User: The target is ribosome-binding factor A from Candidatus Enteromonas.

Target sequence: MAERNGRIKSVIGKDIAEIVMKEIKNPHIGMVSINEVVVNSDYSEARVYVTFFGEGGEKAKLKELKKSEGFVRSRLASKVDLYKAPKVTFILDETFKKAASLEEALQKEQSDLDKLKGE

Starting nanobody, numbered sequentially along its chain: EVQLVESGGGLVQAGGSLRLSCAASGSNLRPRQQRWYRQAPGKQRELVASINNFEFAYYVDSVKGRFTISRDNAENTLYLQMNSLKPEDTAVYYCWDYTGYKGPSVYWGQGTQVTVSS

This is the structural model for those sequences.
């Protein structure tokens, strides 16, 4: 059961990523990476974690992308063999930025990387 | 825990090509996102390219059309094919793994030197 859910999540995730990359053309959003898709147990909702490339404005870019959630759901419905396509919700994924920023502050330069490798 | 080791750097003439490799080892070998960064002398480390779990790639403008990020899941290895190299590409290149969205999950390699002579 866990492997089947993972496979379905992977298919939904790939389809969503393809729709976003090929069919959402909005210069105010820029490039988007789909980092993870979390589908609930009855497949009614797909939470889609995204990262925007480029400087600032992540909240504004997310707001613009969220206007397309219904469009993405409709396009997904034509691609998946499910009774009802999941509701698509885009969520900003900033966790890696916090980890990367903290690591940079603790390490500071090339010389600090050797300490972490000793662990 | 993940360990990353870069290789494939070296000295090359402008216009030449190099292929960088980043071999991953450890307990979690399915990262959500992988990147190449570079750091030139006297400059801050900068993003070069990114690839996500669905194999969609992003490139900074200065390398678009010249560099290609890819990966081999069977070998747990990330690649950067660098063509039409310019002296401005001279830097230490680092690979970077993001293995999840919860807790500390970012790993860096040690870096590999790329030097492009004019």
């Amino acid at each position: 059961m866990a492997e089947r859910n993972g496979r379905i999540k992977s298919v939904i995730g790939k389809d969503i990523a393809e729709i976003v990359m090929k069919e959402i053309k909005n210069p105010h959003i820029g490039m988007v990476s789909i980092n993870e898709v979390v589908v609930n147990s009855d497949y009614s909702e797909a939470r889609v974690y995204v990262t925007f490339f480029g400087e600032g404005g992540e909240k504004a870019k997310l707001k613009e992308l969220k206007k397309s959630e219904g469009f993405v759901r409709s396009r997904l419905a034509s691609k998946v063999d499910l009774y009802k396509a999941p509701k698509v919700t885009f969520i900003l994924d900033e966790t890696f930025k916090k980890a990367a920023s903290l690591e940079e502050a603790l390490q500071k330069e090339q010389s600090d990387l050797d300490k972490l490798k000793g662990e | 825990e993940v360990q990353l080791v870069e290789s494939g750097g070296g000295l090359v003439q402008a216009g030449g090509s190099l292929r960088l490799s980043c071999a991953a080892s450890g307990s979690n070998l399915r990262p959500r996102q992988q990147r190449w960064y570079r750091q030139a002398p006297g400059k801050q480390r900068e993003l070069v390219a990114s690839i996500n779990n669905f194999e969609f790639a992003y490139y900074v403008d200065s390398v678009k059309g010249r560099f290609t990020i890819s990966r081999d899941n069977a070998e747990n290895t990330l690649y950067l094919q660098m063509n039409s190299l310019k002296p401005e590409d001279t830097a230490v290149y680092y690979c970077w793994d993001y293995t999840g969205y919860k807790g500390p999950s970012v790993y860096w390699g040690q870096g590999t030197q790329v030097t492009v002579s004019s």

Model: All structures and outcomes here are computed predictions, untested by experiment.

User: What happens with S50G, Y58K and W96D together?

Model: Predicted affinity decreases sharply. In the starting design, CDR2 residues S50 and Y58 lie against target F53, Y58 also meets target M31, and W96 in CDR3 rests on target F96. The swaps remove two aromatic rings and put charges near nonpolar side chains, a plausible cost. The mutant has no reliable placement on the target, so its contacts are unknown.

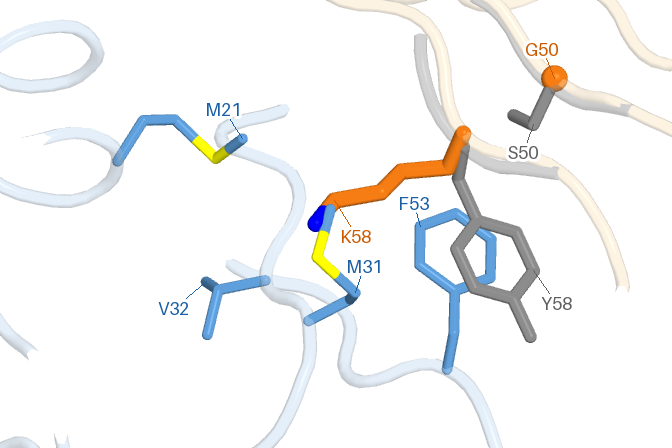
Y58K and S50G overlaid on the earlier pose near target M21, M31, V32 and F53, with old side chains gray, new ones orange and target residues blue. In every panel, a dashed line is a polar contact in that particular model; only those that persist from model to model count as bonds in the text.

User: And F54H, Y98H and G103A?

Model: Again there is a large decrease in predicted affinity. Binder F54, in CDR2, sits against target G13, K14, A17, I34 and V37. In CDR3, Y98 hydrogen bonds to target D93 and touches target F96, while G103 makes no lasting contact. Smaller, more polar histidines may cover these surfaces poorly, but the mutant's pose is uncertain.

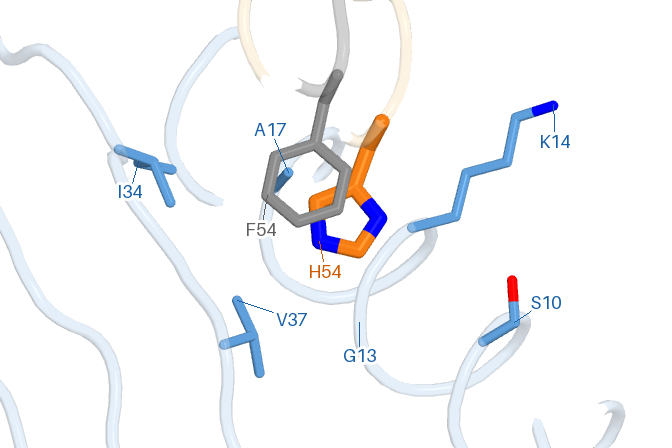
F54H beside target G13, K14, A17, I34 and V37.

User: What about F54L with Y58F?

Model: Predicted affinity decreases. Leucine keeps binder position 54 hydrophobic but loses the flat ring against the target helix carrying G13 and A17. Y58F removes only a hydroxyl near target M31. Without a dependable pose, neither swap can be singled out.

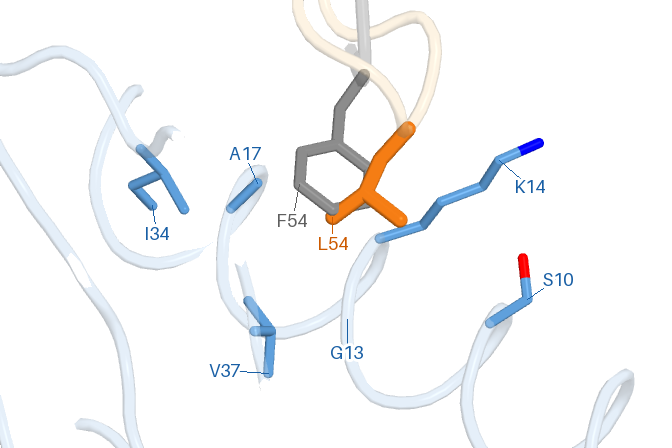
F54L beside target G13, K14, A17, I34 and V37.

User: How do N52G, F54Y and Y98V fare?

Model: They decrease predicted affinity, and the pose is unresolved. Binder N52, in CDR2, hydrogen bonds to the backbone of target I34, which glycine has no side chain to do. Valine likewise cannot keep Y98's bond to target D93. These losses could mask any effect of the added hydroxyl at 54.

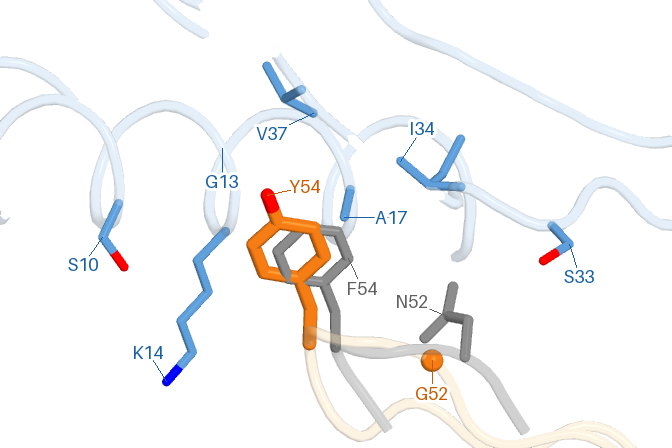
F54Y and N52G near target G13, K14, A17, I34 and V37.

User: What does R35A do alone?

Model: It brings a steep decrease in predicted affinity. Binder R35, in CDR1, lies against target F53 and F96. Arginine's long chain and flat, charged tip both suit aromatic rings, and alanine probably leaves a gap, though the mutant cannot be placed reliably.

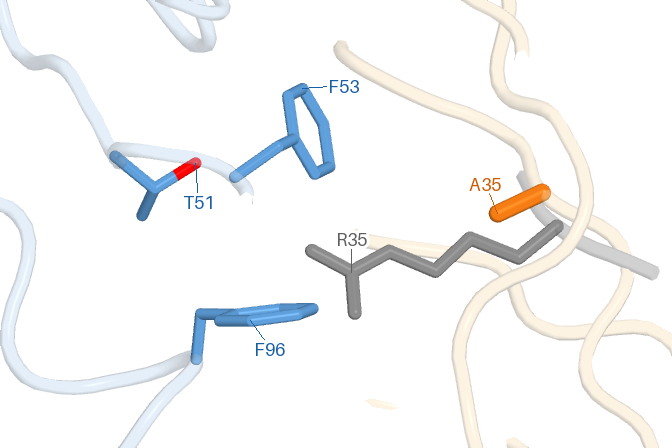
R35A near target T51, F53 and F96.

User: And Y98D?

Model: Predicted affinity decreases, with no trustworthy pose. Aspartate removes the binder ring that meets target F96 and replaces a hydrogen bond donor with a negative charge near target D93. Both lost packing and repulsion could contribute.

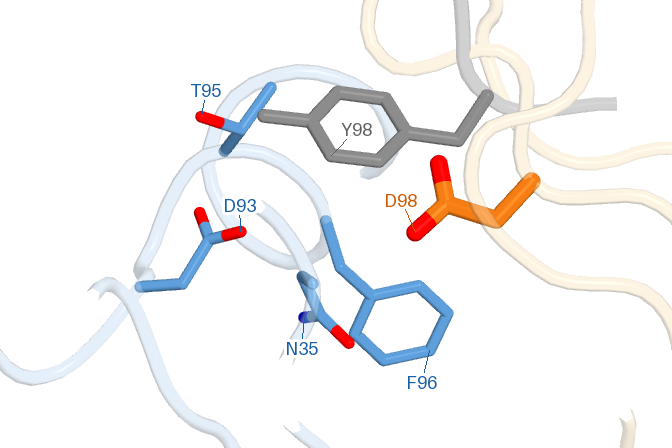
Y98D near target N35, D93, T95 and F96.

User: What about Y98E with Y101N?

Model: The decrease in predicted affinity is large. Glutamate also brings an acid toward target D93 in place of the ring. Binder Y101, in CDR3, only grazes target E36 and V38, but its share of the loss is unknown, as is the new pose.

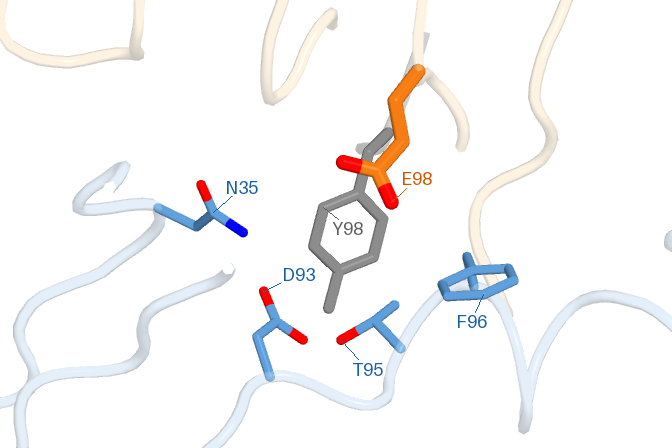
Y98E near target N35, D93, T95 and F96.

User: How does V106K fare?

Model: Predicted affinity decreases. Binder V106, in CDR3, makes a small nonpolar contact with target A99. A long lysine may fit there less well, but no settled pose is available to show why.

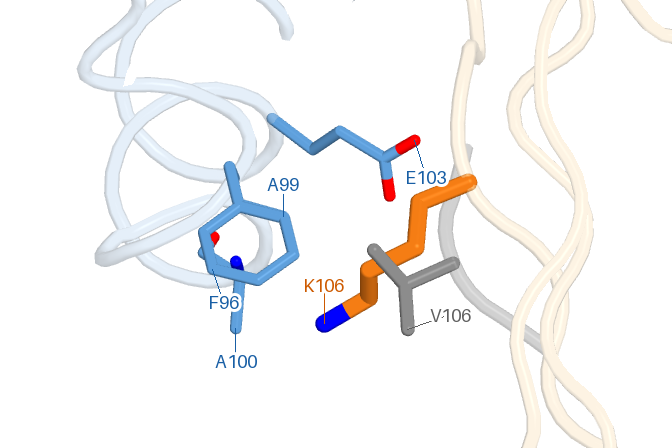
V106K near target F96, A99, A100 and E103.

User: Next, R35S, Y98F and G103P?

Model: Predicted affinity decreases greatly, and the placement is uncertain. Serine is too short to replace binder R35 against target F53 and F96, and phenylalanine lacks the hydroxyl that bonds to target D93. Proline may also constrain CDR3.

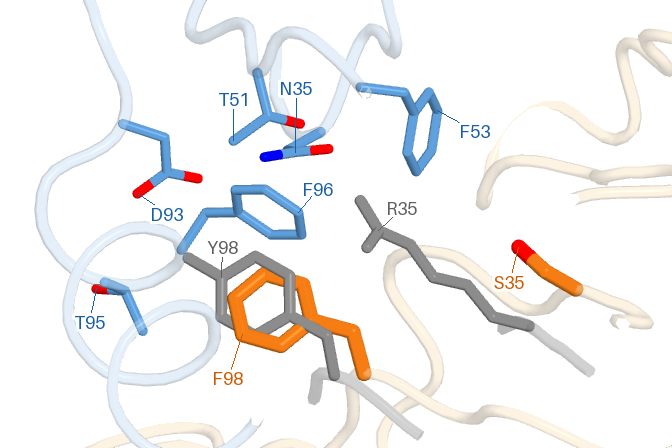
Y98F and R35S near target F53, D93 and F96.

User: What comes of N52Y and W96Y?

Model: A large decrease in predicted affinity. A bulky ring replaces the binder asparagine that bonds to target I34, and a smaller ring replaces the tryptophan on target F96. Crowding at one site or reduced coverage at the other is possible, but the pose is too doubtful to tell.

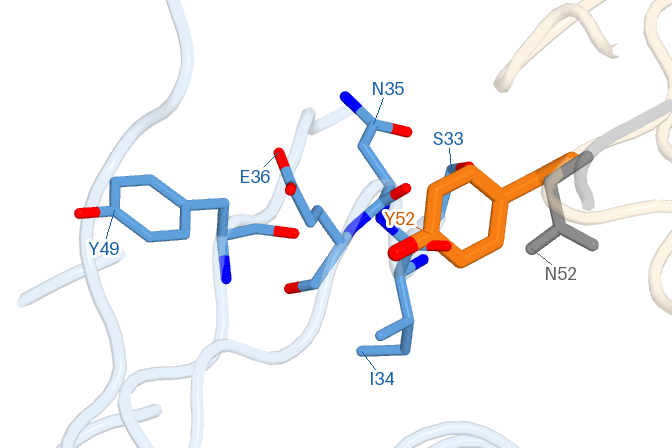
N52Y overlaid on the earlier pose near target S33, I34, N35 and E36.

User: And R35F?

Model: Predicted affinity decreases, though less than with alanine. The mutant has no clear pose. A ring might recover some contact with target F53 and F96, yet arginine's reach or charge seems to matter beyond bulk. The starting nanobody remains the best design so far.

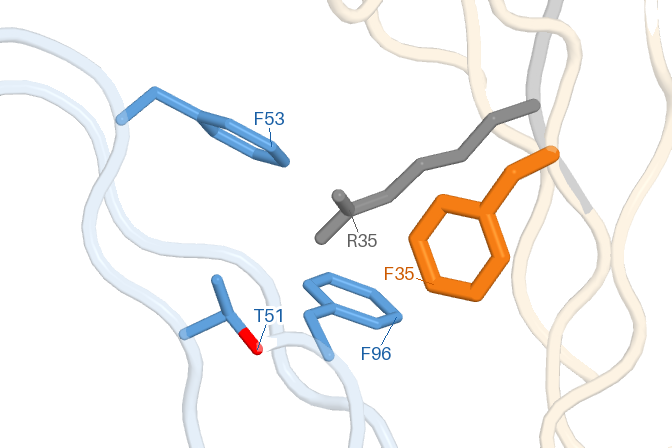
R35F near target T51, F53 and F96.

User: What about S50F, F54Y and F56V?

Model: Predicted affinity increases, making this the best design so far. Where binder S50 touches only target F53, F50 also reaches target M21, M31 and S33, plausibly filling a largely hydrophobic space. Binder Y54 stays against target G13, K14, A17 and V37, trades contact with I34 for E36, and hydrogen bonds to the V37 backbone. The smaller V56 keeps F56's contacts with target A17, E18 and M21. All three swaps carry forward, with their separate contributions unknown.

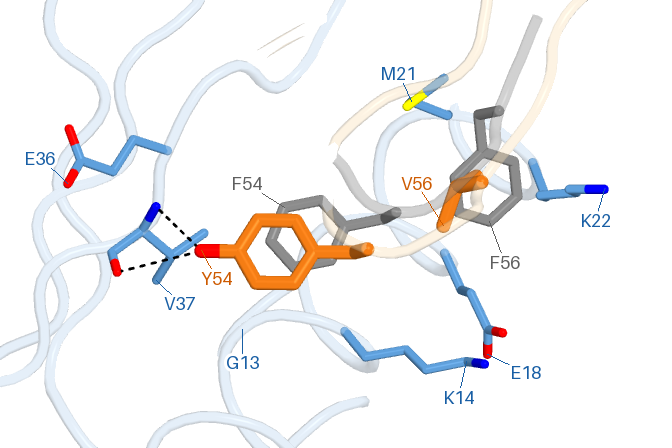
F54Y and F56V near target G13, K14, E18, M21 and V37.

User: On that design, what does V106E do?

Model: Predicted affinity is essentially unchanged. Binder E106 gives up valine's contact with target A99 and just brushes A100. Binder R30 gains a salt bridge to target E36, and binder P104 meets target T95. Meanwhile, binder W108 loses its hydrogen bond to target E103, and Y98 its contact with target N35. These changes may cancel out, and V106 stays.

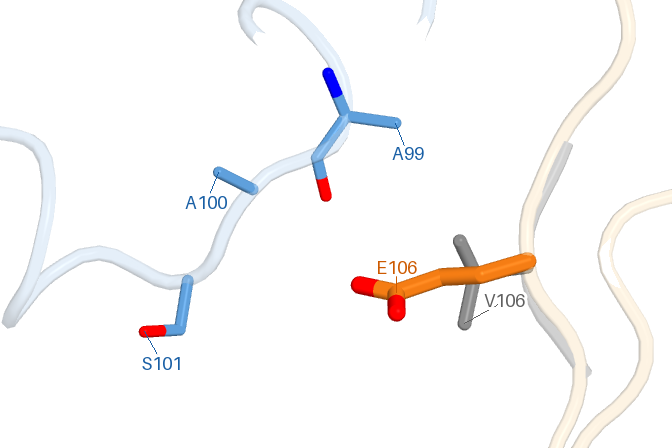
V106E near target A99, A100 and S101.

User: And N53Y with Y98N?

Model: Predicted affinity decreases sharply. Binder position 53, in CDR2, only skims target N35 with either side chain. Binder N98 still touches target F96 but loses tyrosine's contact with N35 and its hydrogen bonds to D93 and the F96 backbone. The pose shifts, and binder V56 leaves target A17 and E18. The shorter side chain at 98 is a likely cause, although it is not isolated here.

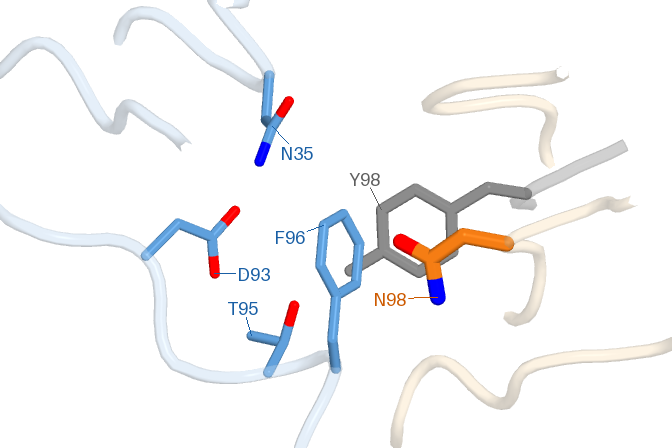
Y98N near target N35, D93, T95 and F96.

User: What happens with Y54F and Y101F?

Model: This pair decreases predicted affinity. Binder F54 keeps target G13, K14 and V37, but loses A17, E36 and the hydrogen bond to the V37 backbone. Binder position 101 loses only a faint contact with target T95. This suggests that the hydroxyl at 54 helps seat CDR2, though the second swap could contribute.

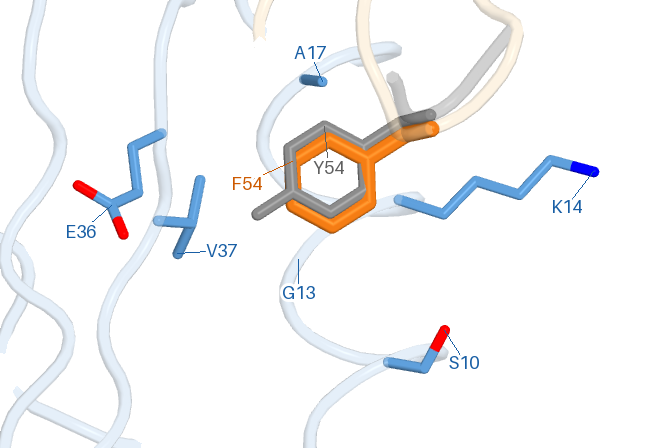
Y54F beside target G13, K14, A17, E36 and V37.

User: How about Y58F alone?

Model: Predicted affinity stays about level. Either binder ring rests on target M31, so the hydroxyl appears dispensable in this design. The swap is not kept.

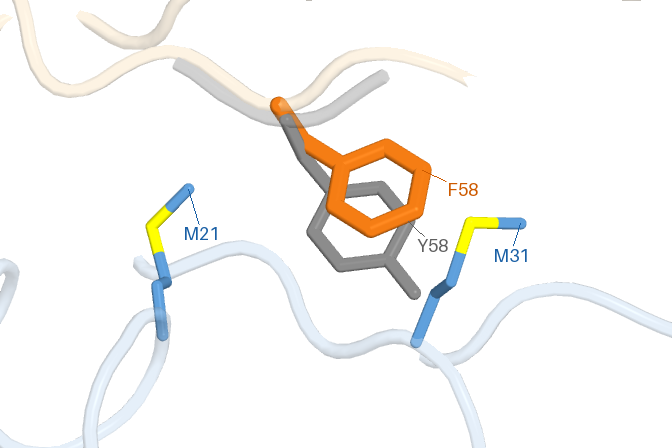
Y58F near target M21 and M31.

User: And Y58Q?

Model: Predicted affinity increases. Binder Q58 gives up the ring's contact with target M31, instead lying against M21 and hydrogen bonding to its backbone. The flexible amide probably reaches a polar partner that neither ring engages. Binder Y98 also trades contact with target N35 for T95. With Q58, this becomes the best design so far.

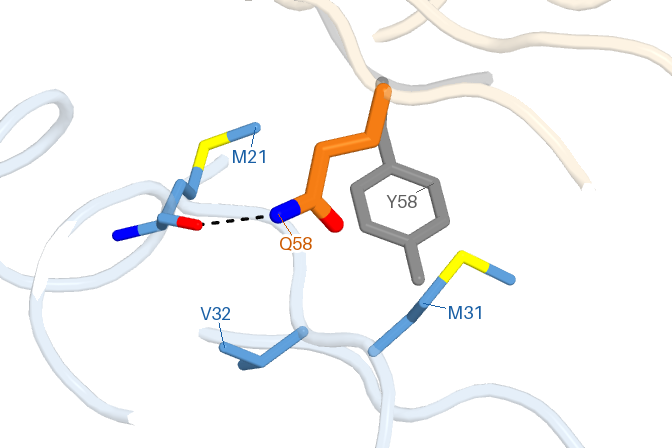
Y58Q near target M21, M31 and V32.

User: What do N52I and Y101R do?

Model: They increase predicted affinity, and both join the best design so far. Binder I52 replaces asparagine's hydrogen bond to the target I34 backbone with nonpolar contacts to I34 and M21. R101, like the tyrosine, hardly reaches target T95. Binder Q58 gains contact with target M31 and Y98 regains N35, while binder R32 loses a salt bridge to target D93 and V56 leaves A17. The contacts point toward isoleucine's hydrophobic fit, but the swaps are not separated.

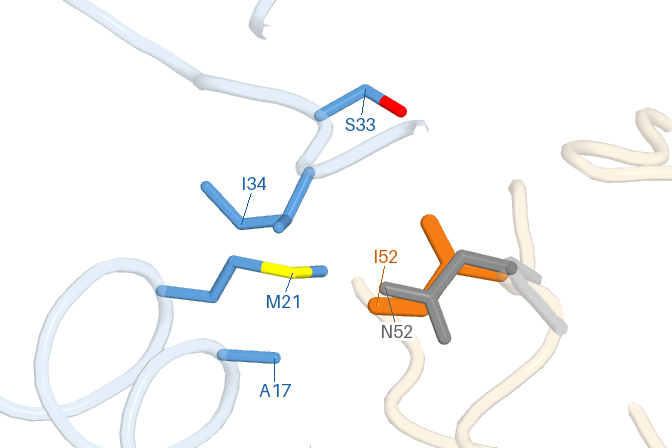
N52I near target A17, M21, S33 and I34.

User: What about V56Y with R101T?

Model: Predicted affinity decreases substantially. Binder Y56 keeps valine's contacts with target E18, M21 and K22, adds K14 and A17, and hydrogen bonds to E18. T101 loses the marginal contact with target T95, while binder P104 gains one there. The contacts do not explain the decrease, and either swap could be responsible.

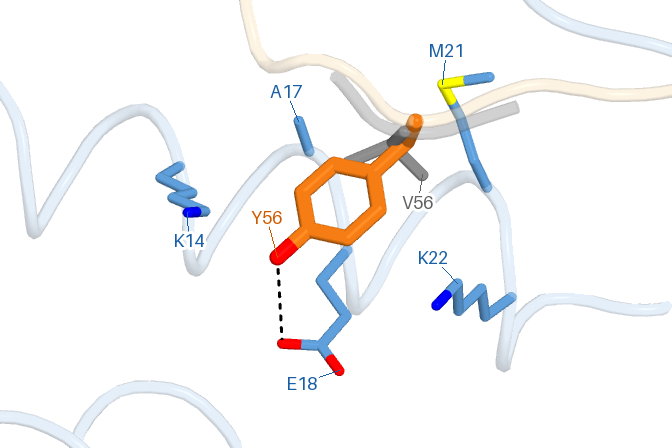
V56Y near target K14, A17, E18, M21 and K22.

User: Which design is best overall?

Model: The one carrying S50F, N52I, F54Y, F56V, Y58Q and Y101R. Its predicted affinity is far higher than the starting nanobody's, and its interface is modelled with confidence.

Final sequence: EVQLVESGGGLVQAGGSLRLSCAASGSNLRPRQQRWYRQAPGKQRELVAFIINYEVAQYVDSVKGRFTISRDNAENTLYLQMNSLKPEDTAVYYCWDYTGRKGPSVYWGQGTQVTVSS

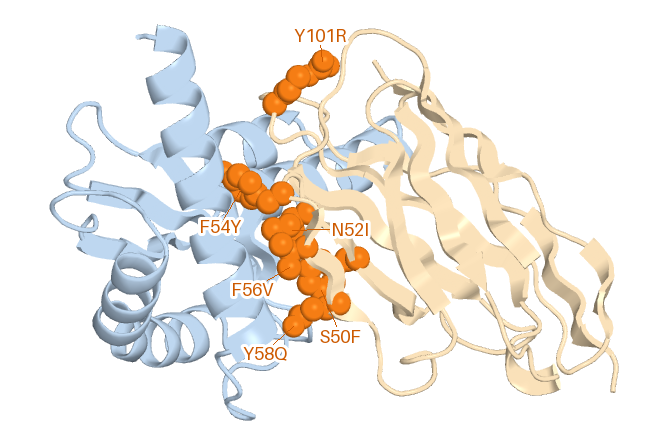
The final complex, with the target pale blue, the binder pale orange and side chains that differ from the start as orange spheres.

User: What does this target want from a binder?

Model: The predictions favor hydrophobic coverage by CDR2, with polar groups where they can reach the target's backbone. Binder F50 and I52 together cover target M21, M31, I34 and F53. Y54 lays a ring against target G13, K14, A17 and V37, although its backbone hydrogen bond is not evident in the final model. Valine suffices at 56, beside target E18, M21 and K22. Of these, each enters alongside other swaps, whereas Q58, bonding to the target M21 backbone, raises predicted affinity by itself.

The predictions also favor keeping binder R35 against target F53, W96 against target F96, and Y98 with its ring on target F96 and its hydroxyl available to D93. In CDR1, R32 forms a salt bridge with target E36 and Q33 hydrogen bonds to target S33 and N35, though neither is varied.

They disfavor alanine or phenylalanine at binder position 35, aspartate at 98 and lysine at 106. Every mutant that replaces Y98 or W96, or puts a residue other than tyrosine or phenylalanine at 54, has lower predicted affinity, though most carry other swaps too. Extra contacts alone, as with Y56, do not guarantee a predicted gain.